User: The target is a response regulatory domain-containing protein from a Dehalococcoidia bacterium.

Target sequence: MQEQRRVLVVGRDTDDMDTVTSTLEGSGYSVTGTLHDDIAIDLAASSEFDAILMADMTQKERTELRGEVLRKQPKIKVVQAEGPESVLTLLKQALR

Starting nanobody, numbered sequentially along the chain: EVQLVESGGGLVQAGGSLRLSCVASGIIRSFGLQAWYRQPPGNERDWVATIQRTSTSYADSVKGRFTVSRDNAKNTLYLQMNSLEPEDTATYYCWDDERNIWGQGTLVTVSS

Predicted complex (target, then binder):
């Protein structure tokens, strides 16, 4: 089991962001959440994050952001969630 | 409507320290991400640091020298800058993620 993992969350909806952030923090993750792709790209480039979790995004938005993020940080785990309820399960799978 | 106002910029000698403040005129969510950016003269805006609750992140160029913090009671974001170098010369901006708003900036000049 690794020491506290750092997760970057990118979303579009403030209420969903609150829920996701609280859920992940409650499970021991260090969470940074943003509603904006520009910030997400900057943060991902810092190499401080184990995973980026994309929520509330269209497929086009996810594809574009994933491309930018992986160009800056090829080793970051990319997780897509359909909603707040699945985020923890998907994140645990990705970071296993 | 929330407005952000930075202060604390000025002229400082290399190796010195400076603390910037960013006061918000309205309610900022406790889970809301806030950030510092800087724009060196004639260059693009660069990310410096973020804070969300107690989680902080820093650009590699400032890691170990700069510390971001927040006083929720005063609705104020801080950037403590130590071991300043001439390359830190820039206009520093605070930014609020939820509202996508910027402050007007405060100029920091680091002389050799």
């Amino acid at each position: 089991m690794q020491e506290q993992r750092r997760v970057l969350v990118v979303g579009r909806d403030t209420d969903d962001m609150d829920t996701v952030t609280s859920t992940l923090e409650g499970s021991g993750y260090s969470v940074t959440g943003t509603l904006h792709d520009d910030i997400a790209i900057d943060l991902a480039a810092s190499s401080e994050f184990d995973a980026i979790l994309m929520a509330d995004m269209t497929q086009k938005e996810r594809t574009e952001l994933r491309g930018e993020v992986l160009r800056k940080q090829p080793k970051i785990k990319v997780v897509q969630a359909e909603g707040p309820e699945s985020v923890l399960t998907l994140l645990k799978q990705a970071l296993r | 409507e929330v407005q952000l106002v930075e202060s604390g910029g000025g002229l400082v000698q290399a190796g010195g320290s400076l603390r910037l403040s960013c006061v918000a005129s309205g309610i900022i969510r406790s889970f809301g991400l806030q950030a510092w950016y800087r724009q060196p003269p004639g260059n693009e805006r660069d990310w410096v640091a973020t804070i969300q609750r107690t989680s902080t992140s820093y650009a590699d160029s400032v890691k170990g020298r700069f510390t971001v913090s927040r006083d929720n009671a005063k609705n104020t974001l801080y950037l403590q800058m130590n071991s300043l170098e001439p390359e830190d010369t820039a206009t520093y901006y605070c930014w609020d993620d939820e509202r996508n708003i910027w402050g007007q900036g405060t100029l920091v000049t680091v002389s050799s």

Model: Every structure and binding outcome here comes from computation rather than experiment.

User: Binder R29 touches target T14 and forms a salt bridge with D18, L33 grazes the target's T32–T34 strand and L43, and Y58's backbone hydrogen-bonds to target E48. What do R29P, L33Q and Y58N together do to affinity?

Model: They sharply reduce predicted affinity, leaving no reliable pose. Proline cannot form the salt bridge and may distort CDR1, but the blame cannot be assigned to one substitution. The starting design remains the parent sequence.

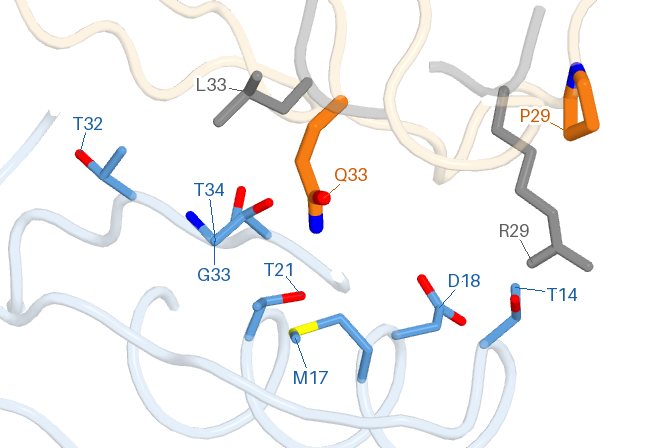
L33Q and R29P near target T14, D18 and T32–T34, with old side chains gray, new ones orange and target residues blue. Only one of the repeated predictions is pictured each time, with dashes for its possible hydrogen bonds; only those that persist from model to model count as bonds in the text.

User: F31 in CDR1 rests against target T14 and D18. Would F31K make binding worse or better?

Model: Better, in the prediction. K31 only brushes D18, while binder Y37 gains packing against D42 and R29 leaves T14. Binder E98 now lies near D18, so a positive charge may suit this acidic neighborhood. F31K joins the parent sequence.

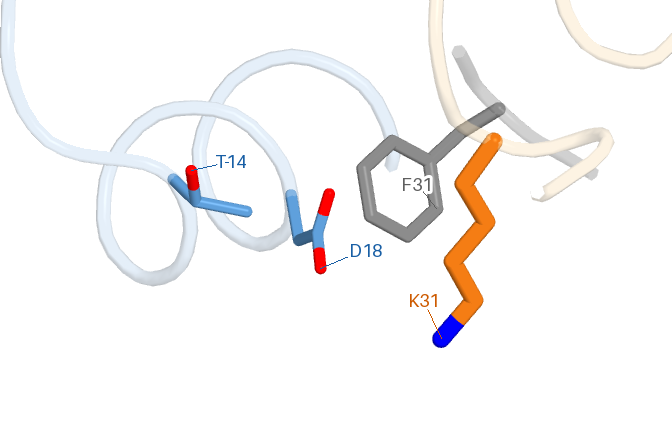
F31K beside target T14 and D18.

User: N100 in CDR3 sits against target H36. Would the N100L variant lose grip?

Model: Yes, its modelled grip loosens. Leucine still touches H36, but binder W95 no longer does, so the hydrophobic replacement may disturb its neighbor's packing. N100 stays.

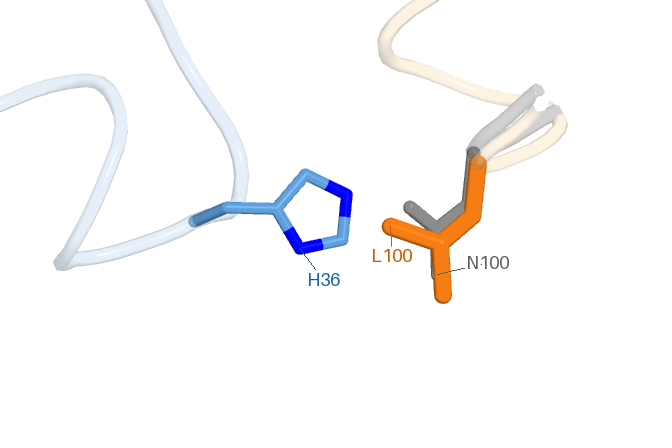
N100L beside target H36.

User: In CDR2, S55 skims target E25, S30 and V31, and S57 hydrogen-bonds to R6 and T32. D97 in CDR3 packs against target T34 and hydrogen-bonds to T34, L35 and H36. Should I prioritize S55F, S57E and D97N together?

Model: No, predicted binding falls steeply, and no pose is trustworthy. Added bulk at 55, a negative charge at 57 or lost charge at 97 could each contribute. None is kept.

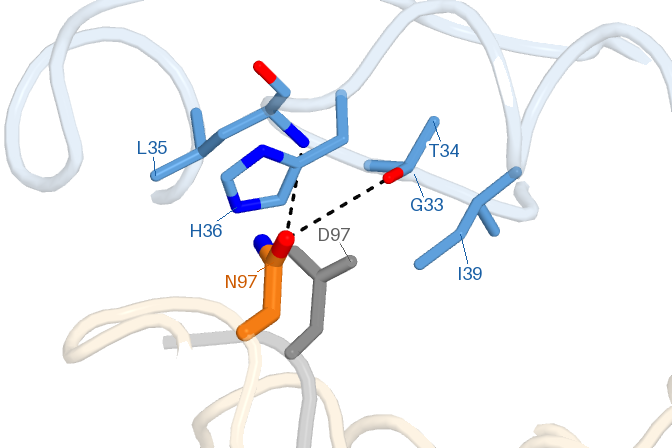
D97N with target G33–H36 and I39.

User: What does D97G alone do to affinity, given aspartate's bonds to that T34–H36 stretch?

Model: It greatly reduces computed affinity, with no dependable pose. Glycine has no side chain to bond with T34 or the L35 backbone, which suggests that D97 anchors CDR3. The aspartate stays.

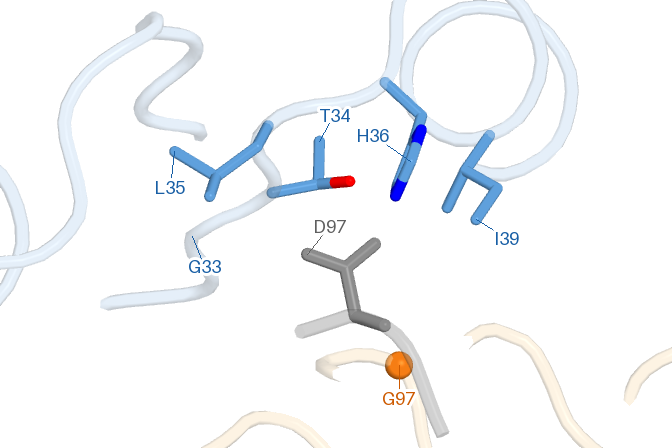
D97G with target G33–H36 and I39.

User: A59 in CDR2 lightly touches target S46. Would A59S be worse or better?

Model: Neither, as modelled. Serine makes the same marginal contact, and its hydroxyl apparently finds no useful partner. The parent sequence keeps A59.

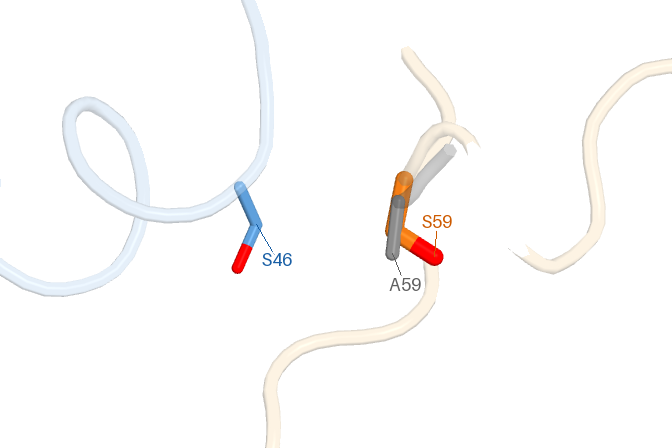
A59S beside target S46.

User: Would D97Y, replacing the aspartate bonded to target T34–H36, lose grip?

Model: Yes, the predicted grip is far looser, and the binder has no convincing placement. Tyrosine can hydrogen-bond, but its large neutral ring probably cannot reproduce a short carboxylate's geometry. It is dropped.

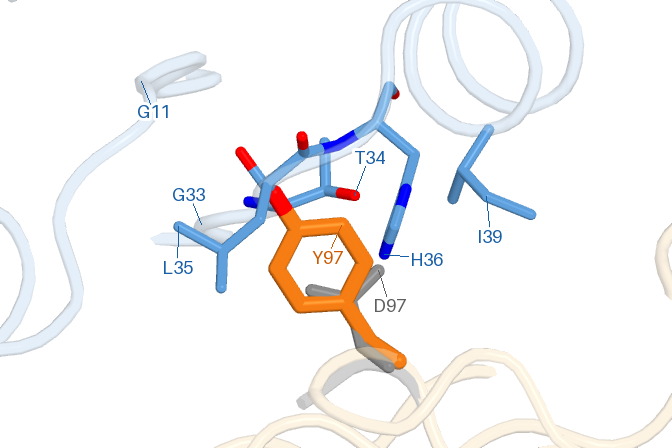
D97Y laid onto the parent's pose, with target G11, G33–H36 and I39.

User: Binder R29 pairs with target D18, L33 grazes T32–T34, and D97 holds T34–H36. Should I prioritize R29Y, L33S and D97E together?

Model: No, expected binding drops heavily, again without a reliable pose. Glutamate keeps the charge but may reach too far, although the lost salt bridge or smaller residue 33 could also be responsible. The parent sequence stands.

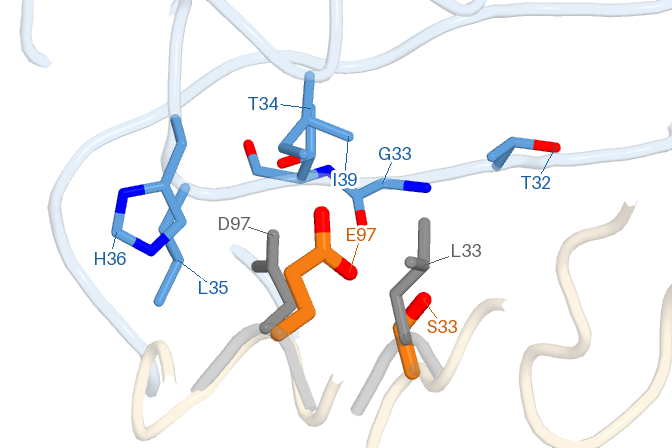
D97E and L33S laid onto the parent's pose, with target T32–H36 and I39.

User: Binder Q34 has no stable target contact, S55 skims target E25, S30 and V31, and N100 touches H36. What do Q34M, S55N and N100D do to affinity?

Model: They raise predicted affinity greatly. N55 hydrogen-bonds to S30, T32 and the V31 backbone, D100 still touches H36, and M34 makes no lasting contact. Binder K63 gains a salt bridge with E48, while W47 and Q52 lose some packing. An amide suits an exposed strand, and aspartate may complement histidine, but the credit belongs to the set. All three enter the parent sequence.

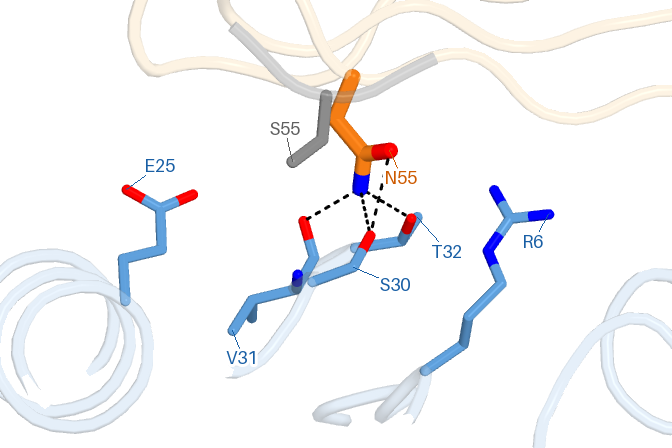
S55N with target R6, E25 and S30–T32.

User: Binder R29 still forms its salt bridge with target D18. Would R29N be worse or better?

Model: Worse, by prediction. Asparagine makes no persistent target contact, probably because it lacks arginine's reach and charge. Binder Q52 gains packing against T32 and E98 no longer crowds D18, but these apparently do not compensate. R29 stays.

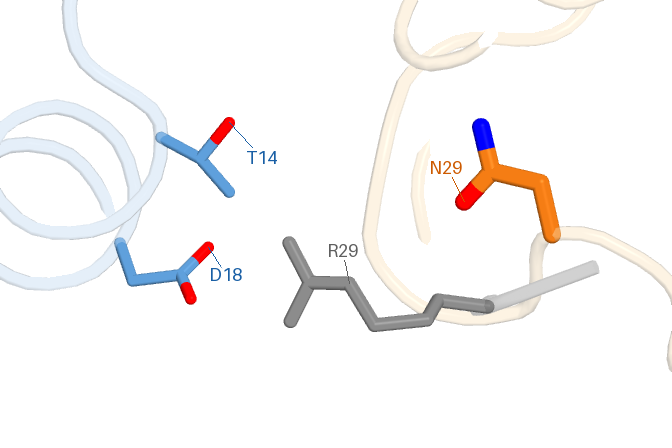
R29N near target T14 and D18.

User: Binder S57 now just brushes target T32, E48 and F49. Would S57T lose grip?

Model: No, the computed grip stays about the same. Threonine packs against F49, but one extra methyl group seems too little to matter. It is not carried forward.

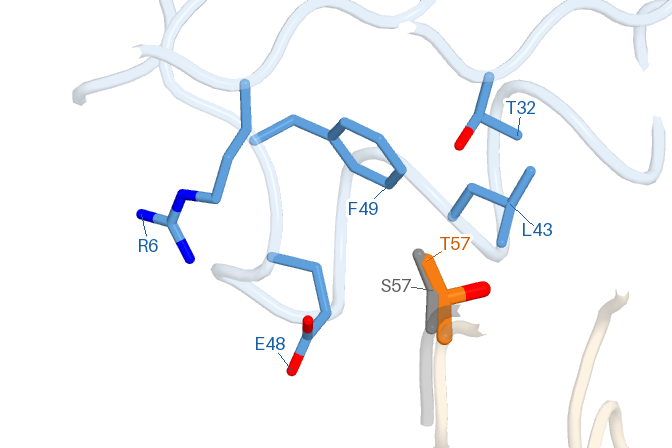
S57T with target R6, T32, L43, E48 and F49.

User: Binder K31 makes only glancing contact with target D18. Should I prioritize the reversion K31F?

Model: No, predicted binding falls. Phenylalanine also just grazes D18; binder Y37 loses its contacts with I39 and D42, while T50 gains I39. Lysine has now been favored in two backgrounds, plausibly through longer-range attraction to D18, and it stays.

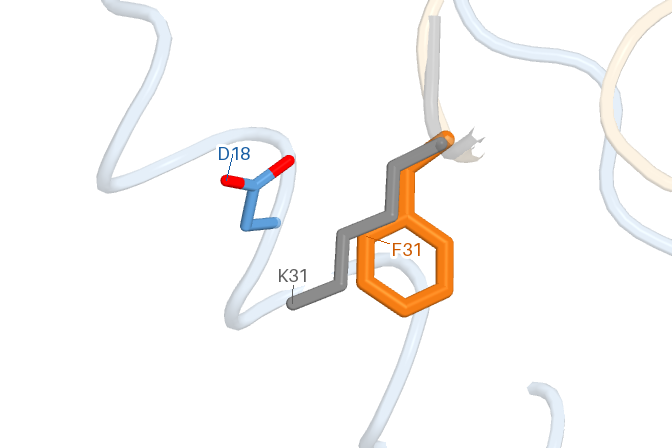
K31F beside target D18.

User: What does S57H do to affinity, replacing the serine that brushes target T32, E48 and F49?

Model: It raises modelled affinity. H57 hydrogen-bonds to T32 and S47 and packs against L43, S47 and F49. Binder W47 and T50 gain contact with I39, and Q52 with G33, though Y37's contacts with I39 and D42 and K63's salt bridge go. A polar ring likely fills this partly hydrophobic site better than serine or threonine. S57H joins the parent sequence.

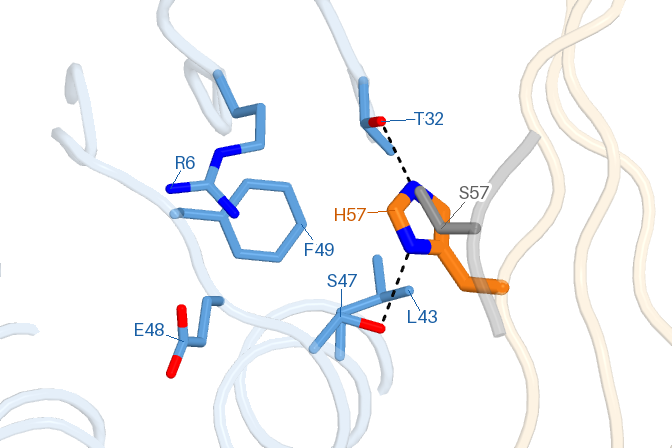
S57H with target R6, T32, L43 and S47–F49.

User: T50 in CDR2 rests on target I39. Would T50F be worse or better?

Model: Much worse, the prediction says. F50 reaches I39, D42 and L43, but binder W47 loses I39 and L43, and Q52 loses G33. The ring seems to displace neighbors that already fit. T50 is retained.

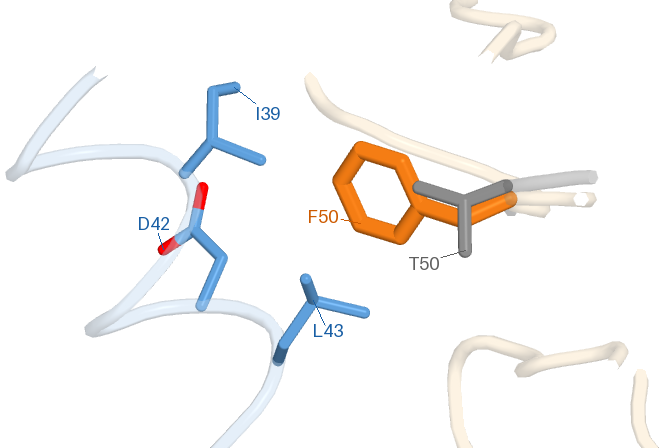
T50F against target I39, D42 and L43.

User: L33 in CDR1 lightly touches target T32–T34, I39 and L43. Would L33F lose grip?

Model: Yes, its predicted grip loosens greatly. F33 presses against T32 and G33. Binder Y37 and D97 each gain a hydrogen bond, but W47 and T50 lose I39, and H57 loses packing against S47. The larger side chain may wedge the surfaces apart, so leucine stays.

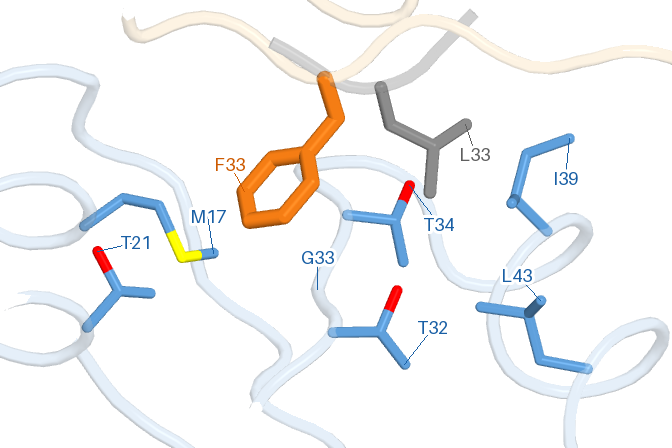
L33F with target M17, T21, T32–T34, I39 and L43.

User: Binder N55 hydrogen-bonds to target S30 and the V31 backbone. Should I prioritize N55G?

Model: There is no particular reason to, since predicted binding is about unchanged. Glycine makes no stable contact, but binder T54 picks up a bond to the V31 backbone, perhaps compensating. N55 stays, though its side chain looks dispensable here.

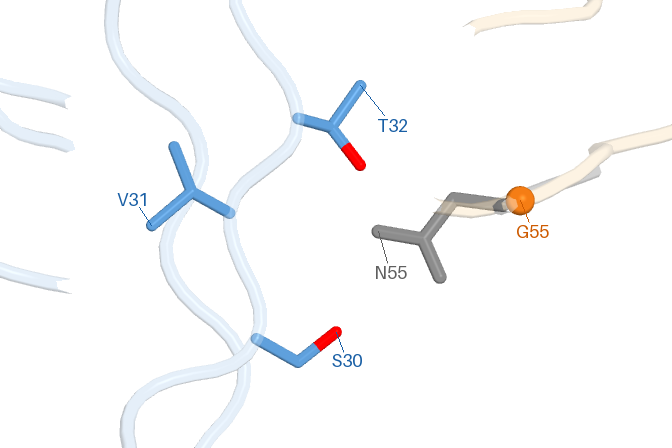
N55G beside target S30–T32.

User: Which design is best overall?

Model: The one carrying F31K, Q34M, S55N, S57H and N100D, which has a confidently modelled interface and far better predicted binding than the start.

Its sequence: EVQLVESGGGLVQAGGSLRLSCVASGIIRSKGLMAWYRQPPGNERDWVATIQRTNTHYADSVKGRFTVSRDNAKNTLYLQMNSLEPEDTATYYCWDDERDIWGQGTLVTVSS

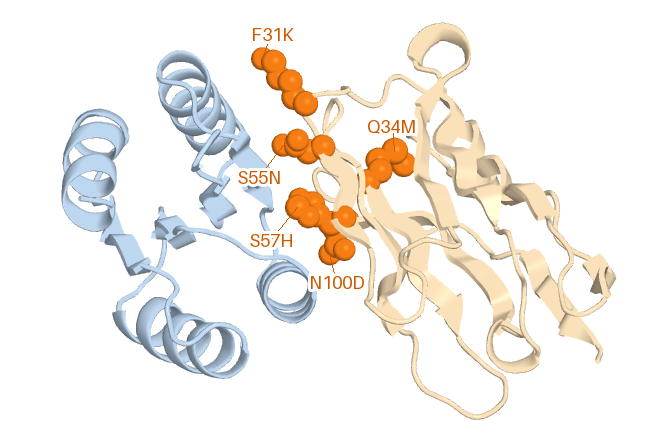
The final complex, with the target pale blue, the binder pale orange and side chains that differ from the start as orange spheres.

User: What does this target want from a binder?

Model: The predictions favor aspartate at binder position 97, hydrogen-bonded to target T34–H36; every design replacing it loses a reliable pose. They also favor positive residues facing the target's acidic helix, with R29 and K31 near D18. R53 pairs with E25 there, though it is never varied.

Binder W47, T50 and W95 cover the hydrophobic patch formed by target I39 and L43, and histidine at 57 adds both packing and hydrogen bonds beside it. Q52 and N55 bond to the target's S30–G33 strand, although 55 tolerates glycine. M34 and D100 are supported only as a set with N55.

The predictions argue against phenylalanine at binder positions 31, 33 and 50, leucine at 100, and losing the long, charged side chain at 29. Extra bulk is favored only where it leaves room for the neighboring residues to pack.